The target is a DUF1843 domain-containing protein from Streptomyces: MSADATSYTALYDPEKDALGYVPPLATVLDRAREVLEEKATANIHDHTEMLRAAVSLEMRLRQLVAALEAEGRA

The starting nanobody, numbered sequentially like the target, is: QVQLVESGGGLVQAGGSLRLSCAASGFTDFLYEIAWFRRAPGKEREFVAQIELIEGDIFYTDSVKGRFTISRDHAKNTVSLQMNSLRPEDTAVYYCATQDAFTRDTYWGQGTRVTVSA

The two are predicted to dock like this:
């Protein structure tokens, strides 16, 4: 069986749960605001910096969705 | 390929301390987090603690807050779990785990046994 050279897993897969604990919504929201501000000046021509920003922002979104669901708002 | 190896388990009396280590290899800067889970005999695996590898955020389950401390030695690519004030109910096999942010594959270590006697 040969590997497909173009195969990859999407950045987000709702069927695969995150490993982590879900913080309280207020904490998640405050942290999300901080990260948005930090990443606002990311260099869009730096591949590594953009990938780290995408991962960090995806993590903030996962936490936000989970915290909203925990409070019954999703 | 990501590989995780736990160490530091053992037998300790209640009130004692142990320090677990998780040595990670084969990972890139794209790991989301390293987490500790534990499985007590006859129970399902439960979350203990987590450290995010990009932003450094730390989380604990309520039953270990104030007693356990997770930390990262960036220079050594290790994550440690300092367990203080151990109780018999902390007895379990402790696993470190990670999820590759890129492939979304989950990787688990082999586990290290912690036994806390009364």
């Amino acid at each position: 069986m040969s590997a497909d050279a173009t195969s990859y897993t999407a950045l987000y897969d709702p069927e695969k749960d995150a490993l982590g604990y879900v913080p309280p919504l207020a904490t998640v929201l405050d942290r999300a605001r901080e990260v948005l501000e930090e990443k606002a000046t990311a260099n869009i021509h730096d591949h590594t910096e953009m990938l780290r920003a995408a991962v960090s922002l995806e993590m903030r979104l996962r936490q936000l969705v989970a915290a909203l669901e925990a409070e019954g708002r999703a | 390929q990501v590989q995780l190896v736990e160490s530091g388990g053992g037998l300790v009396q209640a009130g004692g301390s142990l320090r677990l280590s998780c040595a990670a290899s084969g990972f890139t800067d794209f790991l989301y987090e390293i987490a500790w889970f534990r499985r007590a005999p006859g129970k399902e695996r439960e979350f203990v603690a987590q450290i995010e590898l990009i932003e450094g955020d730390i989380f604990y389950t309520d039953s270990v807050k104030g007693r356990f401390t997770i930390s990262r030695d960036h220079a050594k690519n290790t994550v440690s779990l300092q367990m203080n004030s151990l109780r018999p109910e902390d007895t379990a096999v402790y696993y470190c785990a990670t999820q590759d942010a890129f492939t979304r594959d989950t990787y688990w270590g082999q586990g290290t046994r912690v036994t806390v006697s009364a």

Every structure and binding outcome here comes from computation rather than experiment.

Problem: The first round mutates the binder's Gln50 to Ala. This CDR2 glutamine grazes the target's Leu19, Gly20 and Tyr21. Which bin does the prediction fall into: stronger binder, weaker binder or no change?

Solution: Weaker binder, so the starting design remains the baseline. The variant cannot be placed reliably on the target, and such light contacts do not readily explain the loss.

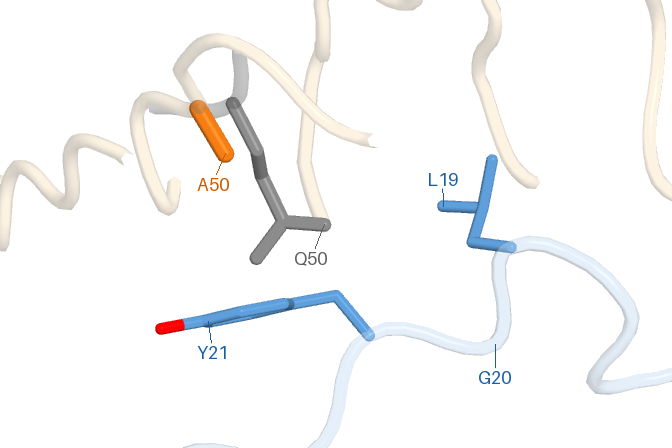
Gln50 to Ala, with the old side chain gray, the new one orange, and target Leu19, Gly20 and Tyr21 blue. Only one of the repeated predictions is pictured each time, with dashes for its possible hydrogen bonds; the text follows the consensus of the predictions, so the two can differ.

Problem: In CDR3, Phe102 only brushes target Thr9. Would Phe102 to Met be predicted to bind less well than the baseline?

Solution: No, about as well. Methionine brushes Thr9 too, and the baseline stays.

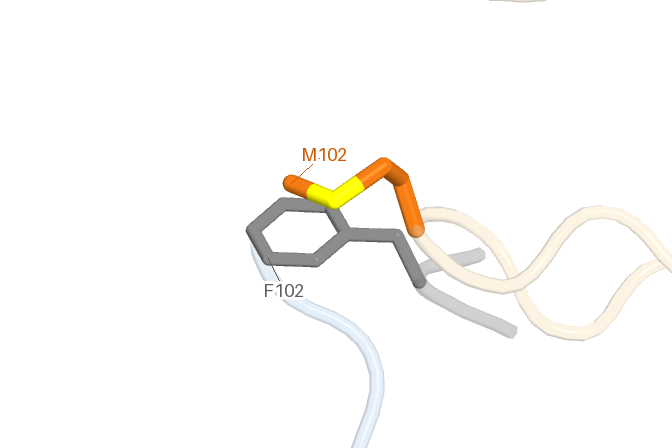
Phe102 to Met, with no target residue near enough to draw.

Problem: At the same position beside target Thr9, is Phe102 to Leu a predicted upgrade?

Solution: No, it's a sideways move. Leucine makes no lasting contact, suggesting that this side chain contributes little in the current design. Phe102 stays.

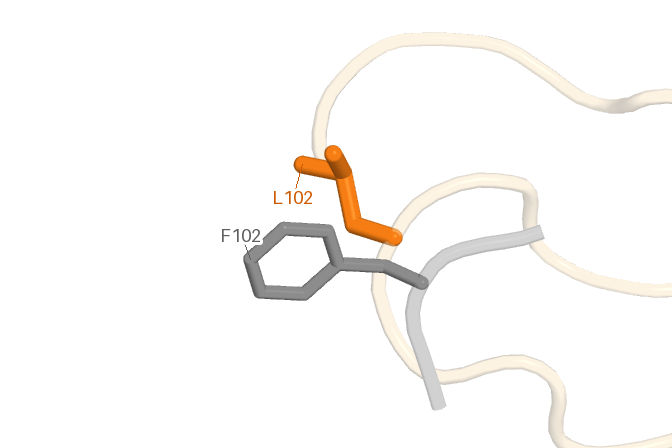
Phe102 to Leu, with the old binder overlaid on the new pose and no target residue within drawing range.

Problem: This round pairs Asp57 to Trp with Asp105 to Gln. The binder's Asp57 rests against target Arg31 in a salt bridge, while Asp105 bridges to target Lys16. Would you expect a stronger or weaker binder?

Solution: Neither; the prediction is comparable to before, and the pair is dropped. Trp57 lies against target Arg31 and Val35, while Gln105 makes no stable contact. Binder Glu55 loses its bridge to Arg31, and binder Arg104 its hydrogen bond to target Leu11. The large ring's packing may offset the lost polar interactions.

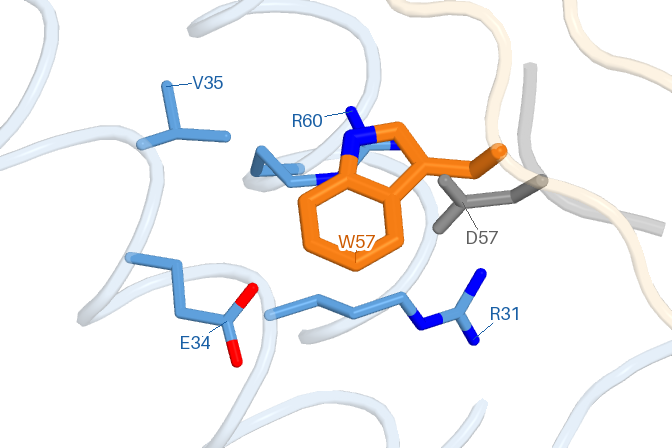
Asp57 to Trp beside target Arg31, Glu34, Val35 and Arg60.

Problem: Asp57 to Glu lengthens the binder side chain that pairs with target Arg31. Is it predicted to improve on the baseline?

Solution: No, it's a step backward, with no dependable binding geometry. The charge is unchanged, so the extra methylene may put the carboxylate in the wrong place.

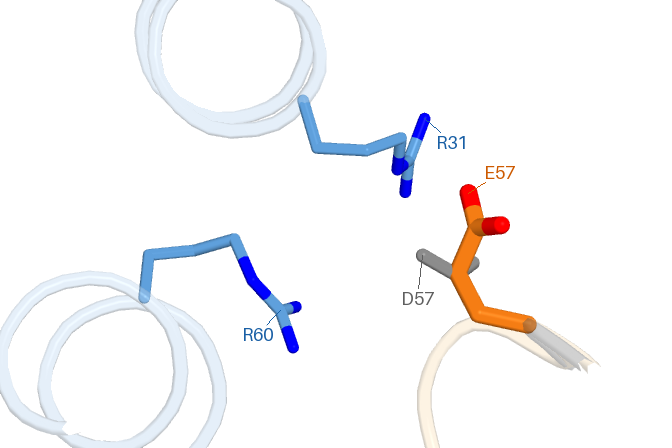
Asp57 to Glu near target Arg31 and Arg60.

Problem: Now come Tyr32 to Phe, Glu33 to Ala and Arg104 to Gly. Tyr32 touches target Val55 and Met59 and hydrogen-bonds to Glu58. Glu33 meets target Leu19 and bridges to Arg62. Arg104 contacts target Thr9, Leu11 and Lys16 and bridges to Glu58, but sits near the like-charged Arg62. Is the predicted binding stronger, weaker or unchanged?

Solution: Stronger, and all three mutations enter the baseline. Phe32 nestles against target Val55, Glu58, Met59 and Arg62, Ala33 skims Leu19, and Gly104 has no persistent contact. The binder's Ile54 and Phe102 also gain packing against Val55. Better nonpolar contact and less repulsion may outweigh the lost salt bridges, though no single mutation can take the credit.

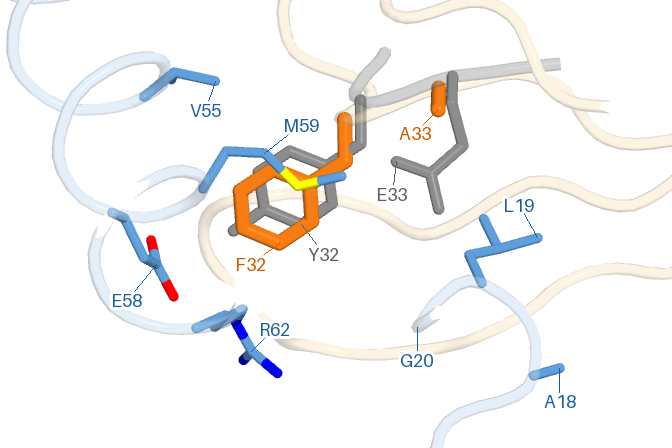
Tyr32 to Phe and Glu33 to Ala, with target Leu19, Val55, Glu58, Met59 and Arg62.

Problem: CDR3's Ala97 just reaches target Leu19. Would Ala97 to Arg be expected to bind less well?

Solution: No, it is predicted to bind better, and it joins the baseline. Arg97 lightly touches the target loop from Lys16 to Leu19. Binder Phe47 gains packing against target Gly20, while binder Gln99 loses it against Leu19. A long, positive side chain may suit the loop's Asp17 and backbone carbonyls, though no salt bridge appears.

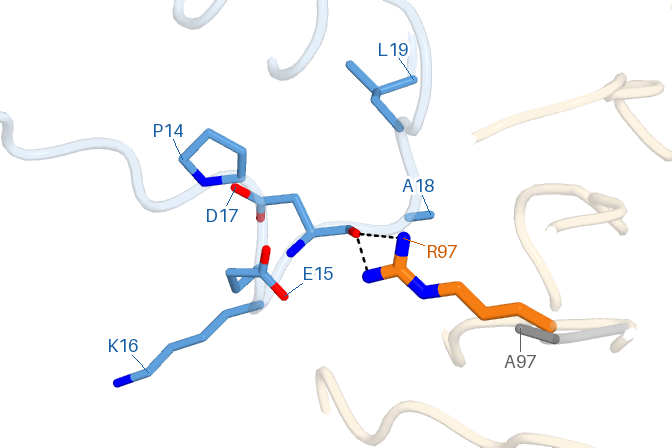
Ala97 to Arg alongside target Pro14 through Leu19.

Problem: Asp57 still pairs with target Arg31. On this baseline, is Asp57 to Glu a predicted upgrade?

Solution: No, it's a large downgrade, and the variant docks unreliably. Again, keeping the charge appears insufficient when the reach changes.

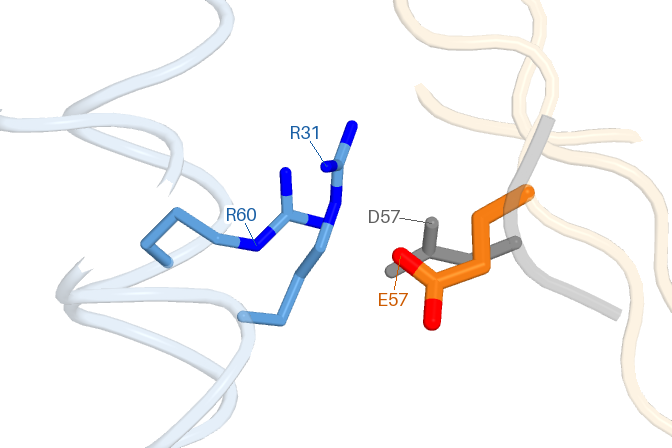
Asp57 to Glu, with target Arg31 and Arg60.

Problem: CDR2's Glu55 bridges to target Arg31 and Lys39, touches and hydrogen-bonds to Ser56, and lies near the like-charged Glu38. With Glu55 to Asn, would you expect a stronger or weaker binder?

Solution: Far weaker in the prediction, with no trustworthy placement. Shorter and neutral, asparagine cannot form those salt bridges, which probably matter greatly.

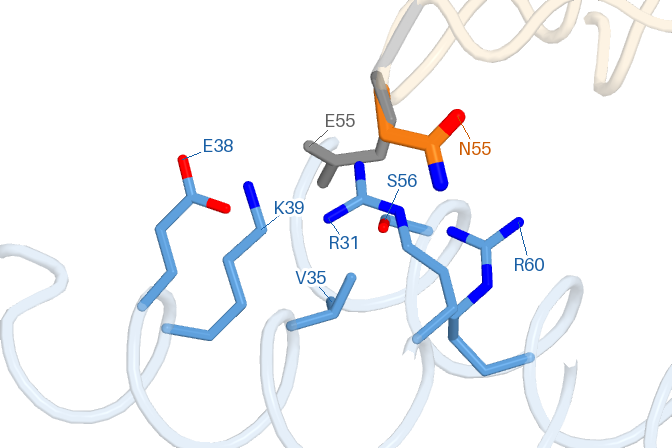
Glu55 to Asn, overlaid on the earlier pose near target Arg31, Lys39 and Ser56.

Problem: This round combines Phe32 to Tyr, against target Val55, Glu58, Met59 and Arg62, with Glu55 to Asp, beside target Arg31 and Lys39. Is an improvement predicted?

Solution: No, a step backward, and the pose is uncertain. Aspartate may be too short to serve both positive partners, but the restored tyrosine could also contribute.

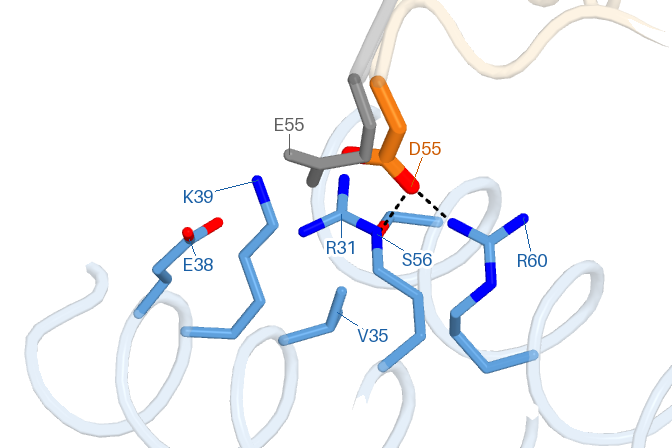
Glu55 to Asp among target Arg31, Glu38, Lys39 and Ser56.

Problem: Glu55 to Arg reverses the charge facing target Arg31 and Lys39. Sort its predicted binding: stronger, weaker or no change?

Solution: Much weaker. No convincing complex emerges, plausibly because attraction has become repulsion.

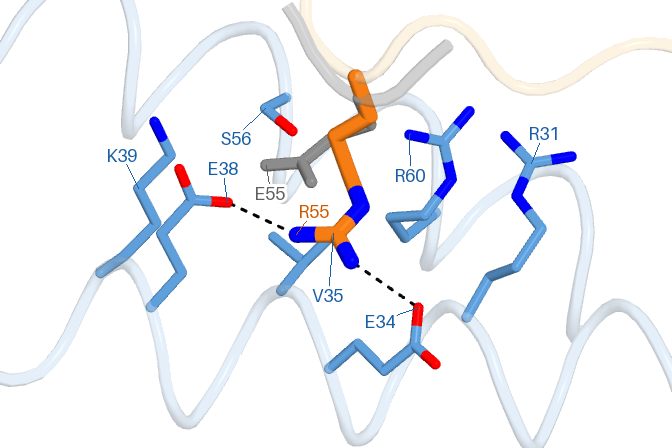
Glu55 to Arg among target Arg31, Glu38, Lys39 and Arg60.

Problem: Consider Phe30 to Ile, Gln99 to Trp and Thr106 to Tyr. Phe30 leans on target Leu51, Gln99 grazes target Lys16, Asp17 and Arg62, and Thr106 grazes that same lysine. Would the variant be predicted to bind less well?

Solution: Yes, less well. Ile30 meets target Leu51, Arg52 and Val55, Trp99 meets target Arg62, and Tyr106 skims target Asp17 and Arg62. The binder shifts: its Asp29 reaches Leu51, but its Phe32 and Asp57 lose packing against Arg62 and Arg31, respectively. The new contacts may come at the expense of the overall fit.

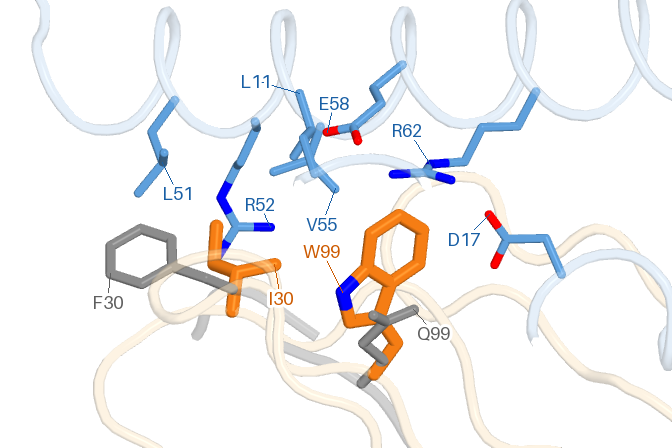
Gln99 to Trp and Phe30 to Ile, with target Asp17, Leu51, Arg52, Val55 and Arg62.

Problem: Next are Phe32 to Tyr and Arg97 to Phe. Phe32 sits on the target helix around Met59, and Arg97 skims the target's Lys16 to Leu19 loop. Is this a predicted upgrade?

Solution: No, it's a downgrade. Tyr32 keeps the packing and adds a hydrogen bond to target Glu58, while Phe97 has no lasting contact. Binder Asp29 gains a bridge to target Arg52, and binder Phe30 meets target Thr48. Losing the loop contact may outweigh these gains, although the mutations' effects cannot be separated.

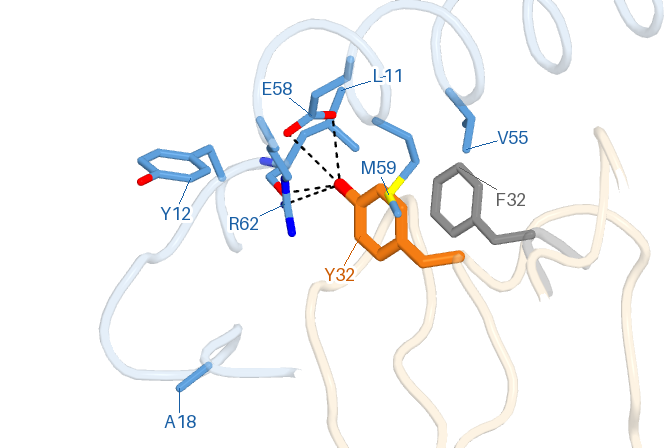
Phe32 to Tyr beside target Val55, Glu58, Met59 and Arg62.

Problem: Gln99 lightly touches target Lys16, Asp17 and Arg62. Would you expect Gln99 to Arg to give a stronger or weaker binder?

Solution: Far weaker, as computed, with no settled pose. Added bulk or a positive charge near Lys16 and Arg62 may be responsible.

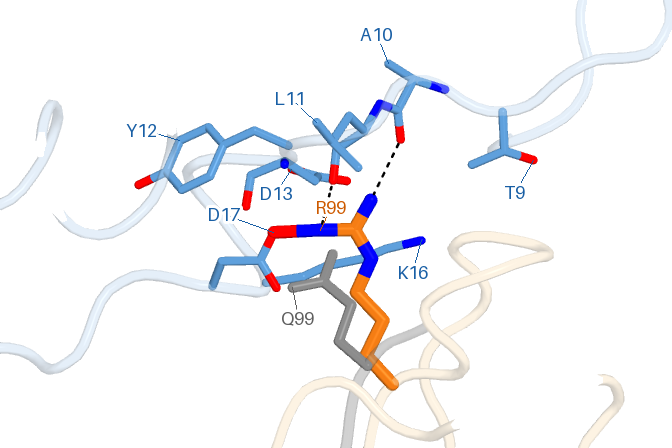
Gln99 to Arg near target Thr9, Leu11, Asp13, Lys16 and Asp17.

Problem: This round makes Leu31 to Trp, Glu55 to Arg and Gly104 to Lys. Leu31 brushes target Val55, Glu55 bridges to target Arg31 and Lys39, and Gly104 brushes target Lys16. Is it predicted to be an improvement?

Solution: No, a long step backward, without a reliable complex. The charge reversal is very damaging alone and could account for this, so we learn little about the other mutations.

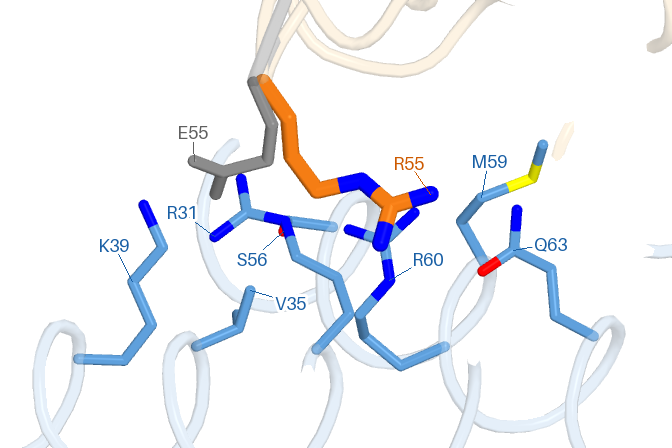
Glu55 to Arg, overlaid on the earlier pose near target Arg31, Lys39, Ser56 and Arg60.

Problem: Phe32 to Ile replaces the ring lying against target Val55, Glu58, Met59 and Arg62. Which bin fits the prediction: stronger, weaker or no change?

Solution: Much weaker, and the placement is doubtful. Isoleucine is still hydrophobic, but branching next to the backbone may fit poorly here.

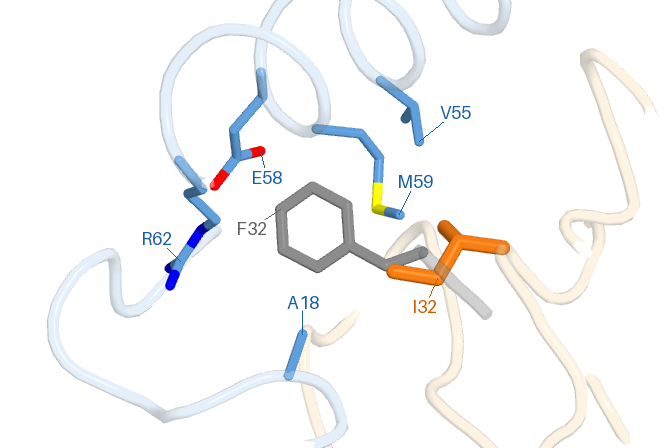
Phe32 to Ile facing target Val55, Glu58, Met59 and Arg62.

Problem: Take Phe32 to Trp, on that same target patch, with Asp57 to Glu, at the bridge to target Arg31. Would this be expected to bind less well?

Solution: Yes, far less well, with no credible pose predicted. Asp57 to Glu does comparable harm alone, so tryptophan's role is unclear.

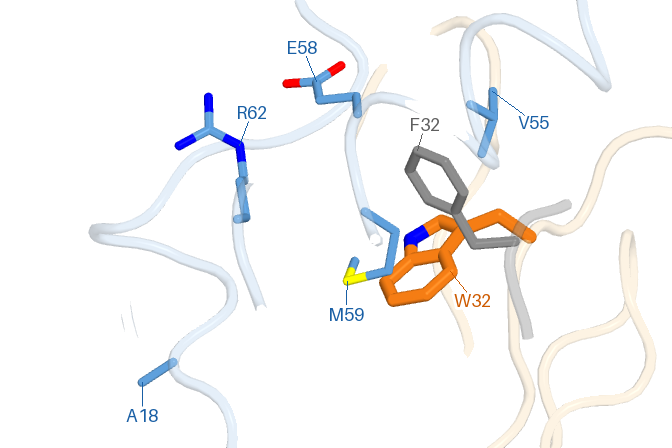
Phe32 to Trp facing target Val55, Glu58, Met59 and Arg62.

Problem: This round pairs Phe32 to Leu with Asp100 to Arg. Phe32 covers target Val55, Glu58, Met59 and Arg62, while CDR3's Asp100 has no consistent target contact. Is the pair a predicted upgrade?

Solution: Yes, a large upgrade, and both mutations are kept. Leu32 fits against target Glu58 and Met59, while Arg100 also lacks a consistent contact. Binder Arg97 now presses against target Leu19, and binder Phe102 gains a backbone hydrogen bond to Glu58. Leucine, branching farther out than isoleucine, may let neighboring residues settle, or Arg100 may reshape CDR3. Neither is tested alone.

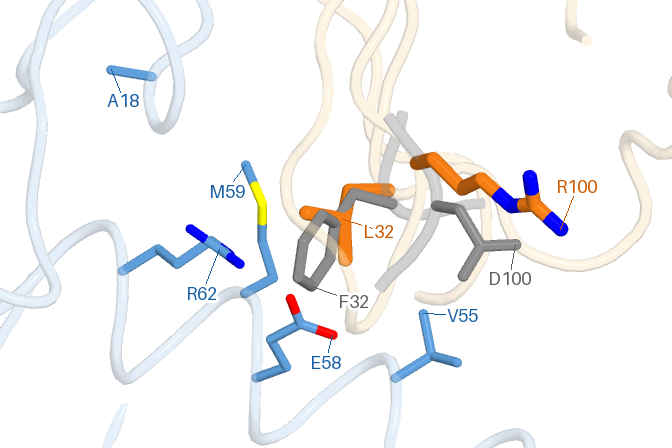
Phe32 to Leu and Asp100 to Arg, with target Ala18, Val55, Glu58, Met59 and Arg62.

The best design carries Leu32, Ala33, Arg97, Arg100 and Gly104. Its interface is confidently modelled, and it is predicted to bind far better than the start: QVQLVESGGGLVQAGGSLRLSCAASGFTDFLLAIAWFRRAPGKEREFVAQIELIEGDIFYTDSVKGRFTISRDHAKNTVSLQMNSLRPEDTAVYYCRTQRAFTGDTYWGQGTRVTVSA

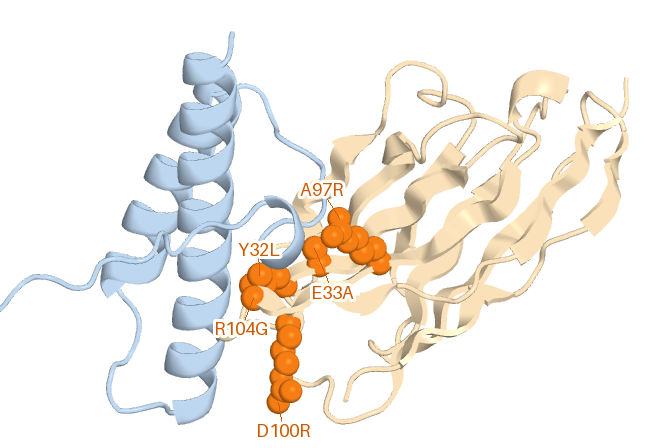
The final complex, with the target pale blue, the binder pale orange and side chains that differ from the start as orange spheres.

The predictions favor a binder that offers well-placed acids to this target's positive patch. In CDR2, Glu55 pairs with target Arg31 and Lys39, Asp57 with target Arg31, and the unmutated Glu52 with target Arg60. Along the target helix from Leu51 to Met59, they favor nonpolar side chains: the binder's Phe30, Leu32, Ile54, Ala101 and Phe102. Shape seems to matter at position 32, where leucine, accompanied by Arg100, fares best.

The target loop from Asp17 to Pro23 is met by the binder's aromatic Phe37, Phe47 and Phe59, along with Gln50, while Arg97 and Gln99 hydrogen-bond to its backbone. Small residues at binder positions 33 and 104 belong to a favored combination. The predictions argue against neutralizing or reversing Glu55, lengthening Asp57 to Glu, trimming Gln50 to Ala, and placing isoleucine at 32 or arginine at 99.